# Fitting a minibinder to a greasy surface with a charged rim

This site on a prenyltransferase from Pseudomonadota poses two chemical problems at once. Its helices expose aliphatic and aromatic side chains, while acids and bases sit close together alongside them. A binder has to cover the hydrophobic surface without putting like charges together at its rim.

Target sequence: MPTPSTNDLPLAVDLDGTLIRTDVFARQLLSFVAREPWRVPQLLVWFARGRAYVKARLAGYAPDPATLPYDERVLAWLQAERARGRTIVLASASDRRAVEAVAAHVGVFDAVFASDGRTNLKARRKAEALKAAFPQGFVYAGNESADLAVWEAAAGVVLVNCDPALARKCRSRFAIECSFPR

Starting binder, 72 residues: MSAFRLYSPSVRRSILRFVLSFYRAMRSDGDPDDEEAVDAELYGEYLAAFPEDRAFVAEFARAFRRAFRRRR

Structure prediction before any mutation:
Amino acid sequence: MPTPSTNDLPLAVDLDGTLIRTDVFARQLLSFVAREPWRVPQLLVWFARGRAYVKARLAGYAPDPATLPYDERVLAWLQAERARGRTIVLASASDRRAVEAVAAHVGVFDAVFASDGRTNLKARRKAEALKAAFPQGFVYAGNESADLAVWEAAAGVVLVNCDPALARKCRSRFAIECSFPR
Amino acid sequence: MSAFRLYSPSVRRSILRFVLSFYRAMRSDGDPDDEEAVDAELYGEYLAAFPEDRAFVAEFARAFRRAFRRRR
Repeated sequence: MPTPSTNDLPLAVDLDGTLIRTDVFARQLLSFVAREPWRVPQLLVWFARGRAYVKARLAGYAPDPATLPYDERVLAWLQAERARGRTIVLASASDRRAVEAVAAHVGVFDAVFASDGRTNLKARRKAEALKAAFPQGFVYAGNESADLAVWEAAAGVVLVNCDPALARKCRSRFAIECSFPR
Repeated sequence: MSAFRLYSPSVRRSILRFVLSFYRAMRSDGDPDDEEAVDAELYGEYLAAFPEDRAFVAEFARAFRRAFRRRR
């Protein structure tokens, strides 16, 4: 029996800078400032309760998922992988409400891993959540140095919009399934 | 439409200086390279909404990096 390739493992896809060419939190923050600039000092009050709390308080300022700048190469790829029967999950440090809205709009994801008002699901914490969910292994698609912690835990790597130095580093260290350069 | 546009350029600059500091604090457990990439994304989205502030944003980015390196 041939050994299954890493291309058959669950695929975990980052949101910010990977699936979309923007940062959801930055958009929420700018929308909050644009609409209610007199409330800006309240950000400090929320920050005292933690980063996940801030993200939860700003969840209502999320842009409409239909207006986000999706990377169309990544979308087309995910649709093809879904058609092959691959398990695909969206894994983001953004607040769960924003991440679930994006996942529902795009329609290719089996599950969502996101920040929940208490845990900021980033870097090492994201890697631990994905390892726990997929002990057989997973492939991770990301775009920045914070994703190195997740890539180190993954069985395969997809590079999306990475700067050339990071891409070169990843190619020397990891098994690259595919790449979507800048 | 945006209430932010009703503020003077001086007040808008002060608000943005604070907001960028706050955004960096939200991402402070990241790699310094990540912070620079995030700054570029934040500035880009702001400039799409407020293109008249381009010169301010360039000066703000320099001042912000200096202010953030001075810990309090």

All structures and changes in binding here come from computation, not measurement. Each mutant is built on the best design so far, the reference, and compared with it. Edited residues belong to the binder, and the partners they touch belong to the target.

## 1. Ala3

We begin with alanine 3 to threonine, in the opening loop. The alanine rests on Pro37 and shares a backbone hydrogen bond with Ala34. Our model suggests that the edit has little effect on recognition, so the start remains the reference. Threonine adds contact with Trp38 but loses the hydrogen bond, perhaps an even trade.

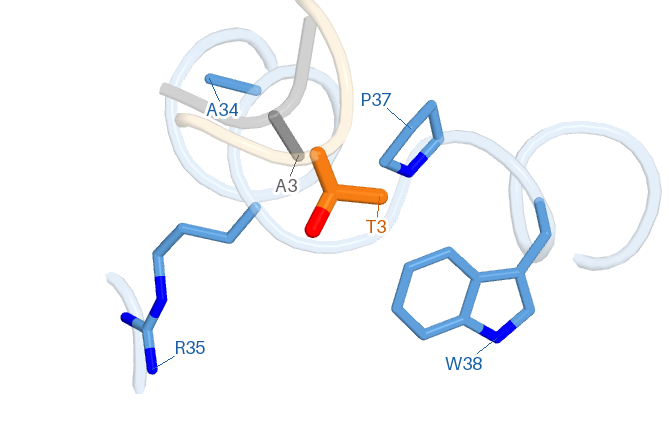
Alanine 3 to threonine, with the old side chain gray, the new one orange, and target residues including Ala34, Pro37 and Trp38 blue. Each close-up shows one of several predicted models, with close polar atoms joined by dashes; the discussion ignores those that don't recur across predictions.

## 2. Ala3, Leu42 and Glu45

This mutant changes alanine 3 to glycine, leucine 42 to valine and glutamate 45 to phenylalanine. On the second helix, Leu42 touches Leu30 and Glu45 pairs with the target's Arg27. Binding is predicted to be weaker. No reliable pose emerges, so the missing charge and trimmed side chains are only suspects.

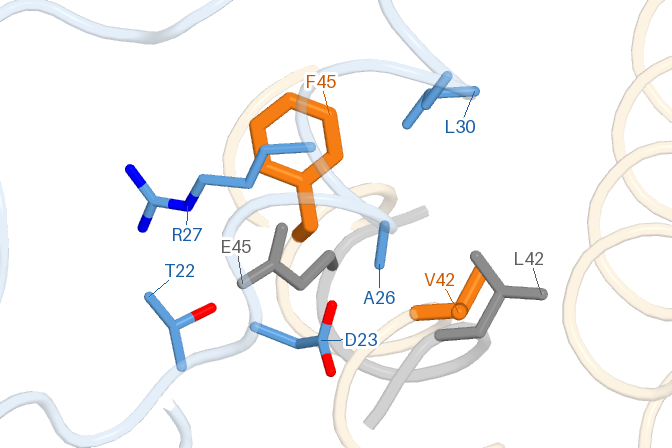
Glutamate 45 to phenylalanine and leucine 42 to valine, with target Arg27 and Leu30.

## 3. Phe22, Arg27 and Asp34

Next come phenylalanine 22 to methionine, arginine 27 to lysine and aspartate 34 to lysine. On the first helix, Phe22 lies against Leu29, Leu43, Phe47 and Val54, while the binder's Arg27 bridges Asp23 and Glu144. Asp34, in the connecting loop, also neighbors Glu144. This mutant's predicted affinity sinks far below the reference. Without a trustworthy pose, we can only guess that the ring or the arginine's double salt bridge is missed.

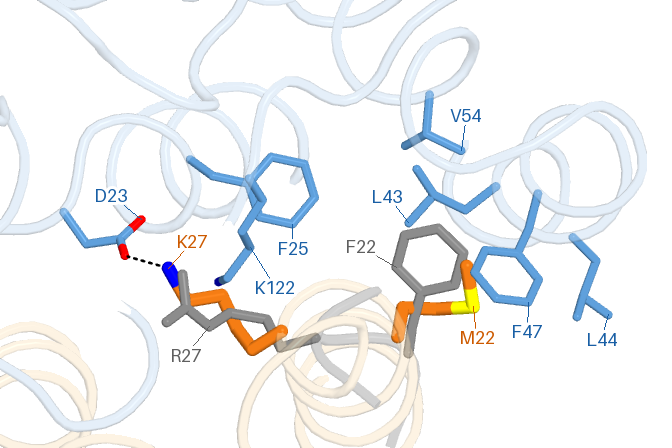
Phenylalanine 22 to methionine and arginine 27 to lysine, with target Asp23, Leu43 and Phe47.

## 4. Glu41

Glutamate 41 to arginine reverses a second-helix charge lying close to the target's Asp23. Our model suggests that this greatly enhances recognition, and the mutant becomes the reference. Arg41 rests against Asp23, and the binder's Glu45 gains contact with Ala26. No salt bridge appears at position 41, so relief of acid-to-acid repulsion is the likeliest explanation.

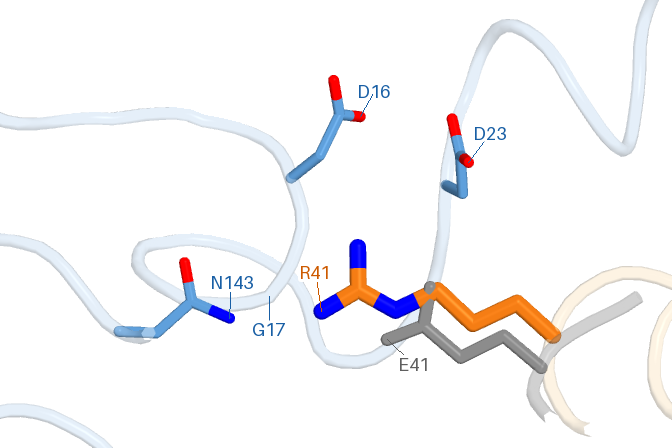
Glutamate 41 to arginine, with target Asp16, Asp23 and Asn143.

## 5. Ala3, Leu42 and Phe50

Here we have alanine 3 to arginine, leucine 42 to phenylalanine and phenylalanine 50 to tyrosine. Ala3 meets Ala34 and Pro37, Leu42 meets Ala26 and Leu30, and Phe50 meets Ala34. Computed binding is stronger, and all three edits join Arg41 in the reference.

Arg3 keeps the backbone hydrogen bond while lying along Arg35, Pro37 and Trp38. Phe42 retains Leu30, and Tyr50 only grazes Ala34. Elsewhere, the binder's Asp29 gains a salt bridge to Arg125 and its Ser2 eases off Ala34. Broader coverage by Arg3 plausibly helps, but the edits cannot be credited separately.

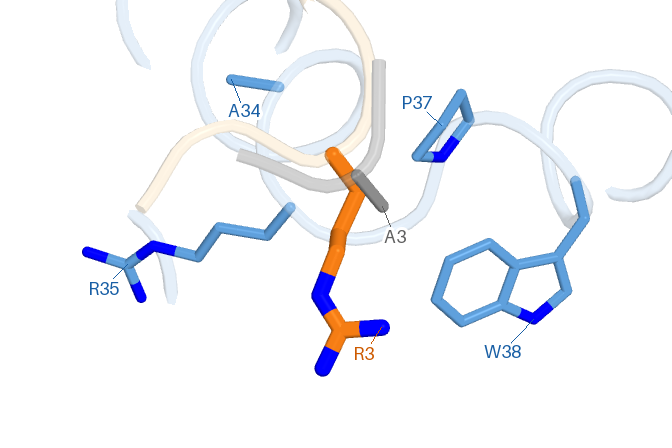
Alanine 3 to arginine, with target Arg35, Pro37 and Trp38.

## 6. Tyr46

Tyrosine 46 to leucine replaces a second-helix ring that leans on Leu30. The mutant's modelled affinity falls below the reference. Leucine still reaches Leu30, and contacts elsewhere are both gained and lost. Tyrosine may fit better, but the contacts do not show why.

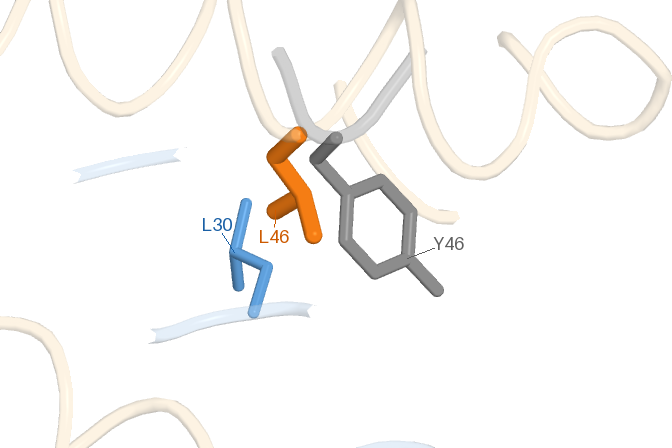
Tyrosine 46 to leucine, with target Leu30.

## 7. Ser2, Ile15 and Tyr46

The edits are serine 2 to tyrosine, isoleucine 15 to valine and tyrosine 46 to phenylalanine. Ser2 grazes Ala34, Ile15 skims Val33, Pro37 and Val40, and Tyr46 touches Leu30. Our model suggests that together they severely hinder recognition. Val15 now meets Val40 while the binder's Val19 loses it, and Phe46 keeps Leu30. These modest rearrangements hardly explain so large a loss.

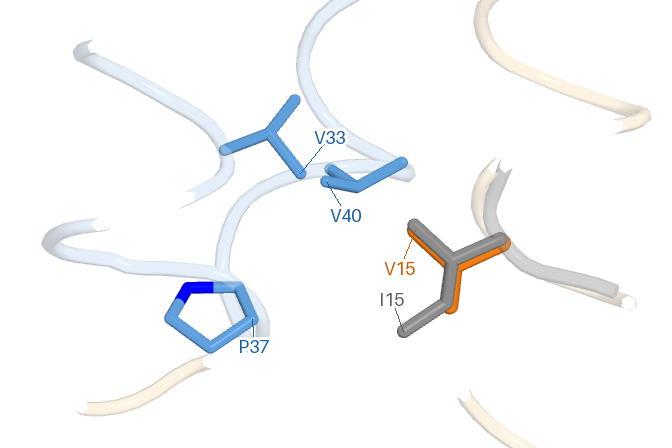
Isoleucine 15 to valine, with target Val33, Pro37 and Val40.

## 8. Tyr7

Tyrosine 7 to aspartate puts a short acid where a ring lies against Pro37. Binding is expected to be much weaker. Asp7 finds no lasting partner, the binder shifts, and its Arg3 loses Ala34, Arg35 and Pro37. Aromatic rings stack well on proline, so this one probably steadies the whole opening loop.

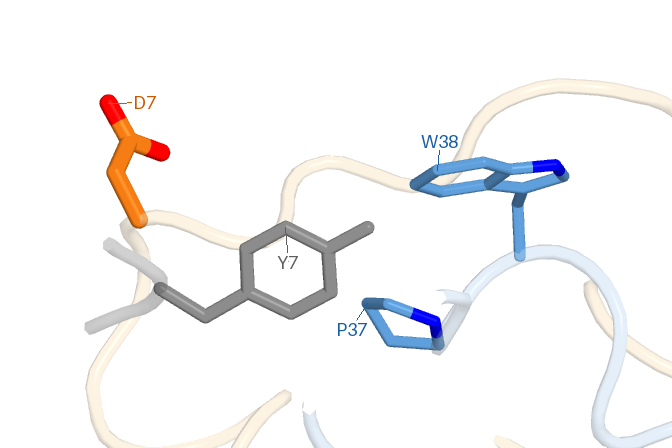
Tyrosine 7 to aspartate, with target Pro37 and Trp38.

## 9. Phe4, Asp29 and Tyr50

This mutant combines phenylalanine 4 to tryptophan, aspartate 29 to methionine and tyrosine 50 to proline. Phe4 covers Val33, Ala34 and Pro37, and Tyr50 brushes Ala34. Asp29 pairs with Arg51 and Arg125 and hydrogen-bonds to Asn120. Predicted affinity drops far below the reference. The binder moves, Trp4 lacks the backbone hydrogen bond Phe4 made to Ala34, and Met29 holds nothing steadily. Either loss could contribute.

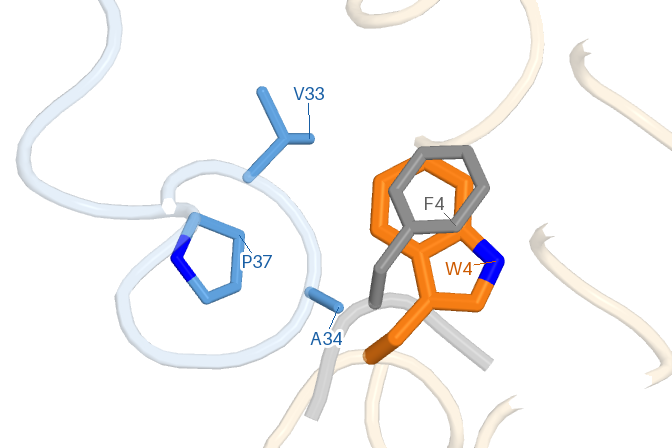
Phenylalanine 4 to tryptophan, with target Val33, Ala34 and Pro37.

## 10. Phe22, Arg27 and Asp29

Phenylalanine 22 to tyrosine, arginine 27 to glutamate and aspartate 29 to alanine alter the ring beside Phe47 and both neighboring sets of salt bridges. Our model suggests that recognition suffers greatly. The binder docks differently, with Glu27 pairing with Arg51 and Lys55 while Tyr22 and Ala29 are disengaged. The reversed charge may be steering it from the target's acids toward its bases.

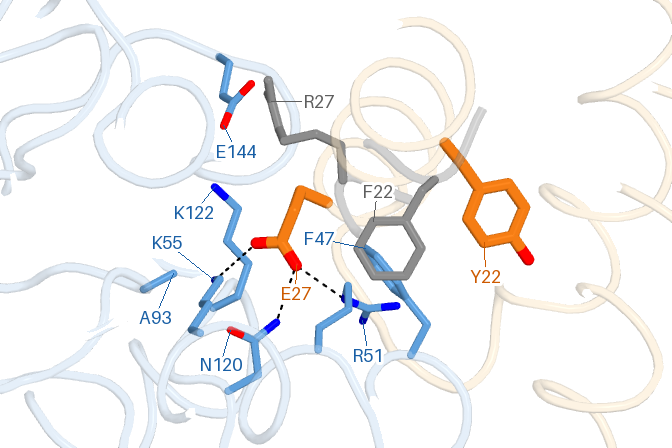
Arginine 27 to glutamate and phenylalanine 22 to tyrosine, with target Phe47, Arg51 and Lys55.

## 11. Ala25, Asp33 and Tyr46

Now take alanine 25 to proline, aspartate 33 to leucine and tyrosine 46 to isoleucine. Ala25's backbone hydrogen-bonds to Arg51, Asp33 sits near Glu144, and Tyr46 meets Leu30. Modelled binding is weaker. Pro25 and Ile46 keep those contacts and Leu33 has no steady partner, but the binder's Met26 loses its backbone bond to Arg51. Proline may distort the first helix, though replacing Tyr46 could suffice.

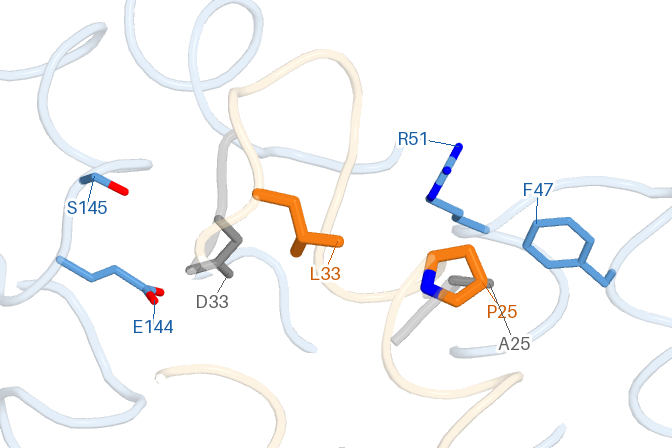
Alanine 25 to proline and aspartate 33 to leucine, with target Arg51 and Glu144.

## 12. Val19

Valine 19 to phenylalanine enlarges a first-helix residue seated among Leu29, Val33 and Val40. The mutant's computed affinity lands far below the reference. Phe19 loses Leu29, and the binder's Arg3 lets go of Ala34, Arg35 and Trp38. The ring seems too bulky for this seat, and a new salt bridge from binder Arg41 to Asp23 does not compensate.

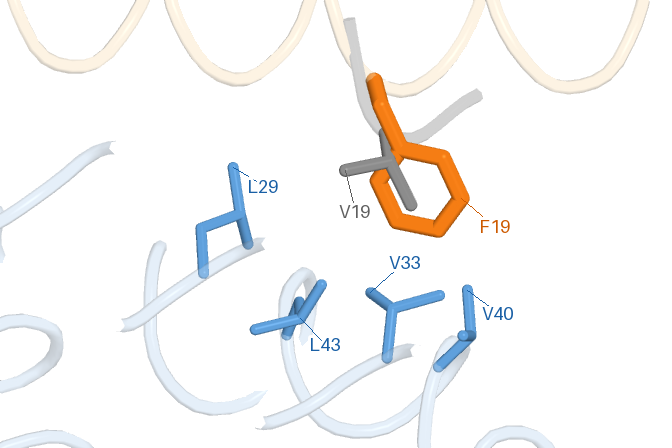
Valine 19 to phenylalanine, with target Leu29, Val33 and Val40.

## 13. Arg3, Asp29 and Glu45

The edits are arginine 3 to leucine, aspartate 29 to alanine and glutamate 45 to arginine. Arg3 lies by Pro37, Asp29 holds two arginines, and Glu45 hydrogen-bonds to Thr22 and pairs with the target's Arg27. Our model suggests a large loss of recognition. Leu3 keeps Pro37 and Trp38, but Ala29 and Arg45 disengage and the second helix slips off Leu30. The lost salt bridges are a likely cause.

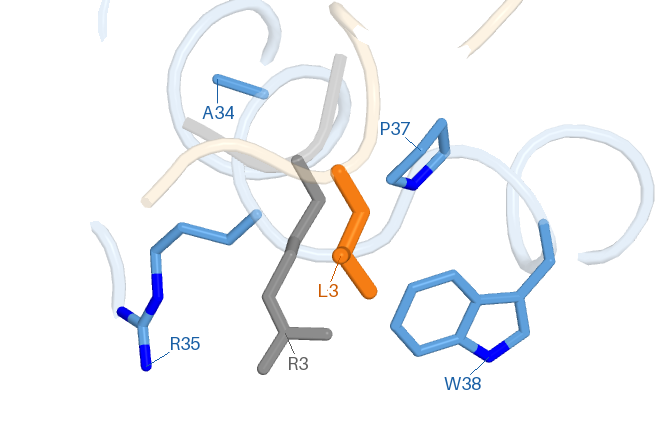
Arginine 3 to leucine, with target Arg35, Pro37 and Trp38.

## 14. Phe22, Tyr46 and Tyr50

Three rings change: phenylalanine 22 to leucine, tyrosine 46 to valine and tyrosine 50 to tryptophan. They face the Phe47 cluster, Leu30 and Ala34, respectively. Binding is predicted to weaken. Val46 keeps Leu30 and Trp50 reaches both Leu30 and Ala34, but Leu22 misses Leu29 and Val54. Thinner packing at 22 and 46 may outweigh what tryptophan adds.

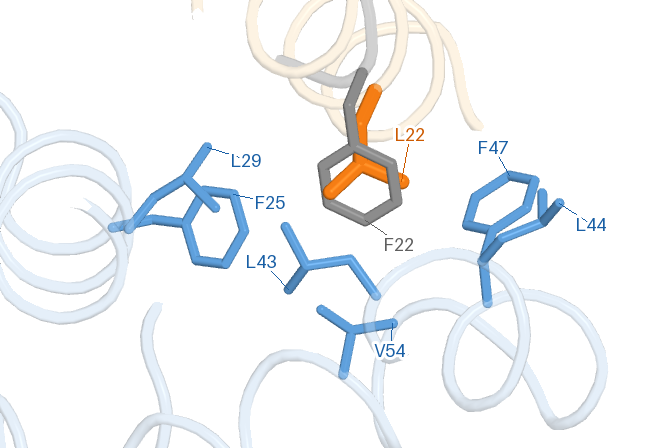
Phenylalanine 22 to leucine, with target Leu29, Leu43, Phe47 and Val54.

## 15. Phe18, Phe22 and Arg27

Here phenylalanine 18 to leucine accompanies phenylalanine 22 to tyrosine and arginine 27 to glutamate. Phe18 covers Val40 and Leu44, Phe22 the Phe47 cluster, and the arginine bridges Asp23 and Glu144. Expected affinity is far below the reference. No dependable pose results, but placing an acid where two target acids converge is a plausible liability.

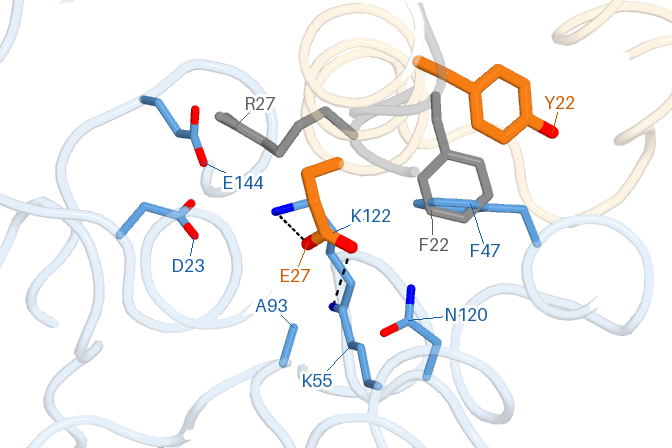
Phenylalanine 22 to tyrosine and arginine 27 to glutamate, with target Asp23, Phe47 and Glu144.

## 16. Ser2, Met26 and Asp29

This mutant carries serine 2 to valine, methionine 26 to leucine and aspartate 29 to asparagine. Ser2 skims Ala34, Met26 spans Phe25, Phe47, Arg51, Val54 and Lys55, and Asp29 holds its arginines. Our model suggests that the edits hinder recognition. Val2 settles on Ala34, Leu26 loses Lys55, and Asn29 has no stable contact. Since asparagine nearly matches aspartate in shape, charge probably sustains the contacts at 29.

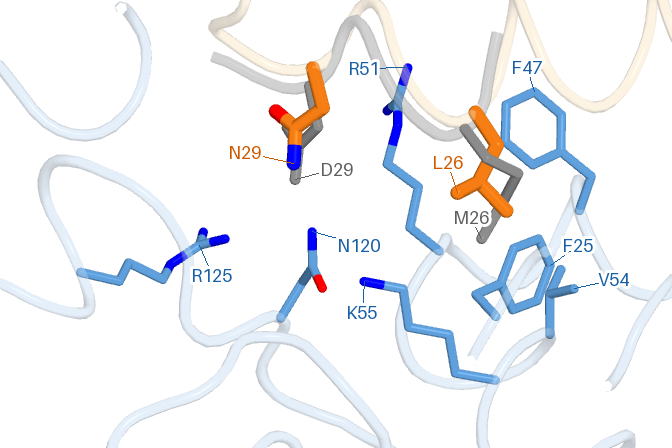
Methionine 26 to leucine and aspartate 29 to asparagine, with target Arg51, Lys55 and Arg125.

## 17. Tyr7, Asp29 and Tyr50

Tyrosine 7 to phenylalanine, aspartate 29 to proline and tyrosine 50 to histidine alter loop residues facing Pro37, the arginine pair and Ala34, respectively. Computed binding is much weaker. Phe7 keeps Pro37, but Pro29 merely brushes Arg51 and His50 has no steady partner. Suspicion again falls on position 29, although it is not tested alone.

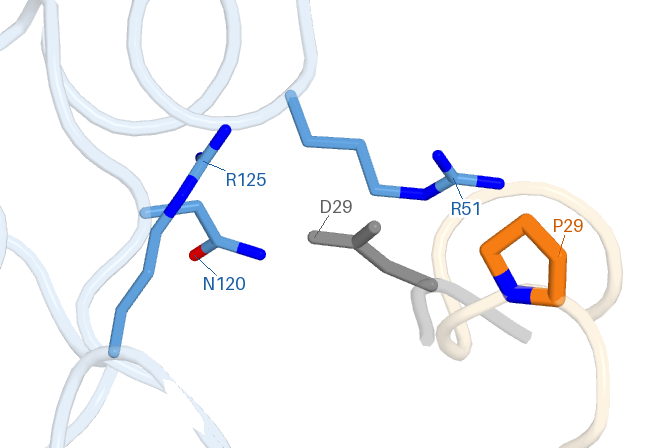
Aspartate 29 to proline, with target Arg51, Asn120 and Arg125.

## 18. Phe18

Phenylalanine 18 to leucine, now alone, replaces the ring over Val40 and Leu44. The mutant's predicted affinity stays about level with the reference, which is retained. Leucine reaches both partners, so hydrophobic contact seems sufficient here. That points to the other two edits as the trouble in mutant 15.

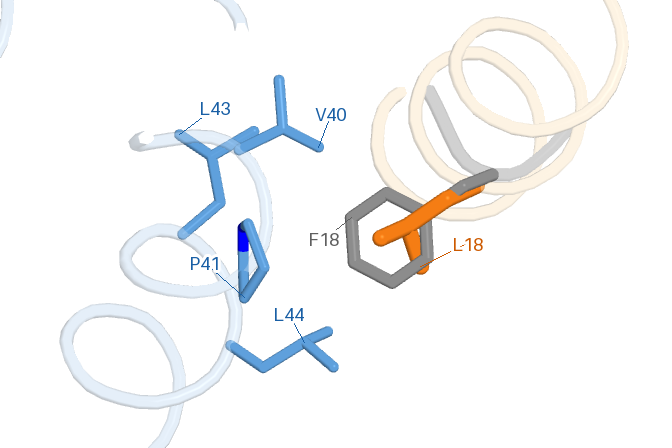
Phenylalanine 18 to leucine, with target Val40 and Leu44.

## The resulting design and what the target wants

The best design is mutant 5, which carries Arg3, Arg41, Phe42 and Tyr50. It is predicted to bind far better than the start, with a confidently modelled interface.

Final sequence: MSRFRLYSPSVRRSILRFVLSFYRAMRSDGDPDDEEAVDARFYGEYLAAYPEDRAFVAEFARAFRRAFRRRR

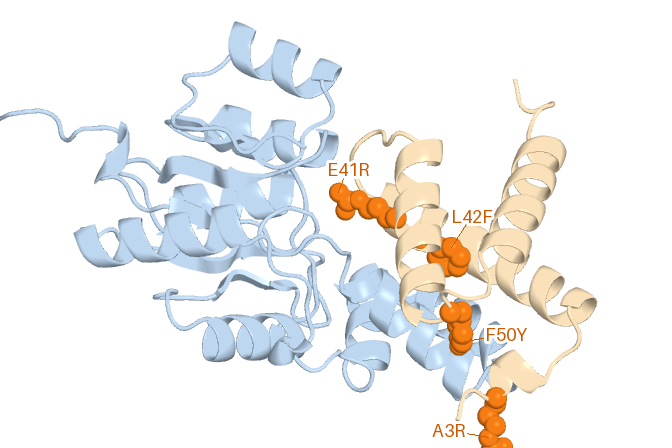
The whole complex, with the target pale blue, the binder pale orange and side chains that differ from the start as orange spheres.

The predictions favor a hydrophobic face on the binder's first helix: a compact valine at 19, phenylalanine at 22 and methionine at 26, with either leucine or phenylalanine at 18. Around the target's Pro37 they favor rings at binder positions 4 and 7, with arginine at 3. Over the target's Leu30 they favor tyrosine at 46 and accommodate phenylalanine at 42.

At the rim, they favor matching charges locally: binder Arg27 against target Asp23 and Glu144, binder Asp29 against target Arg51 and Arg125, and binder Glu45 against target Arg27. These pairings, like the preferences at 4, 22 and 26, rest on combined edits. Single edits give the clearest predictions of what to avoid in the binder: an acid at 41, where arginine does far better, a bulky ring at 19, a short acid at 7, and leucine in place of tyrosine at 46.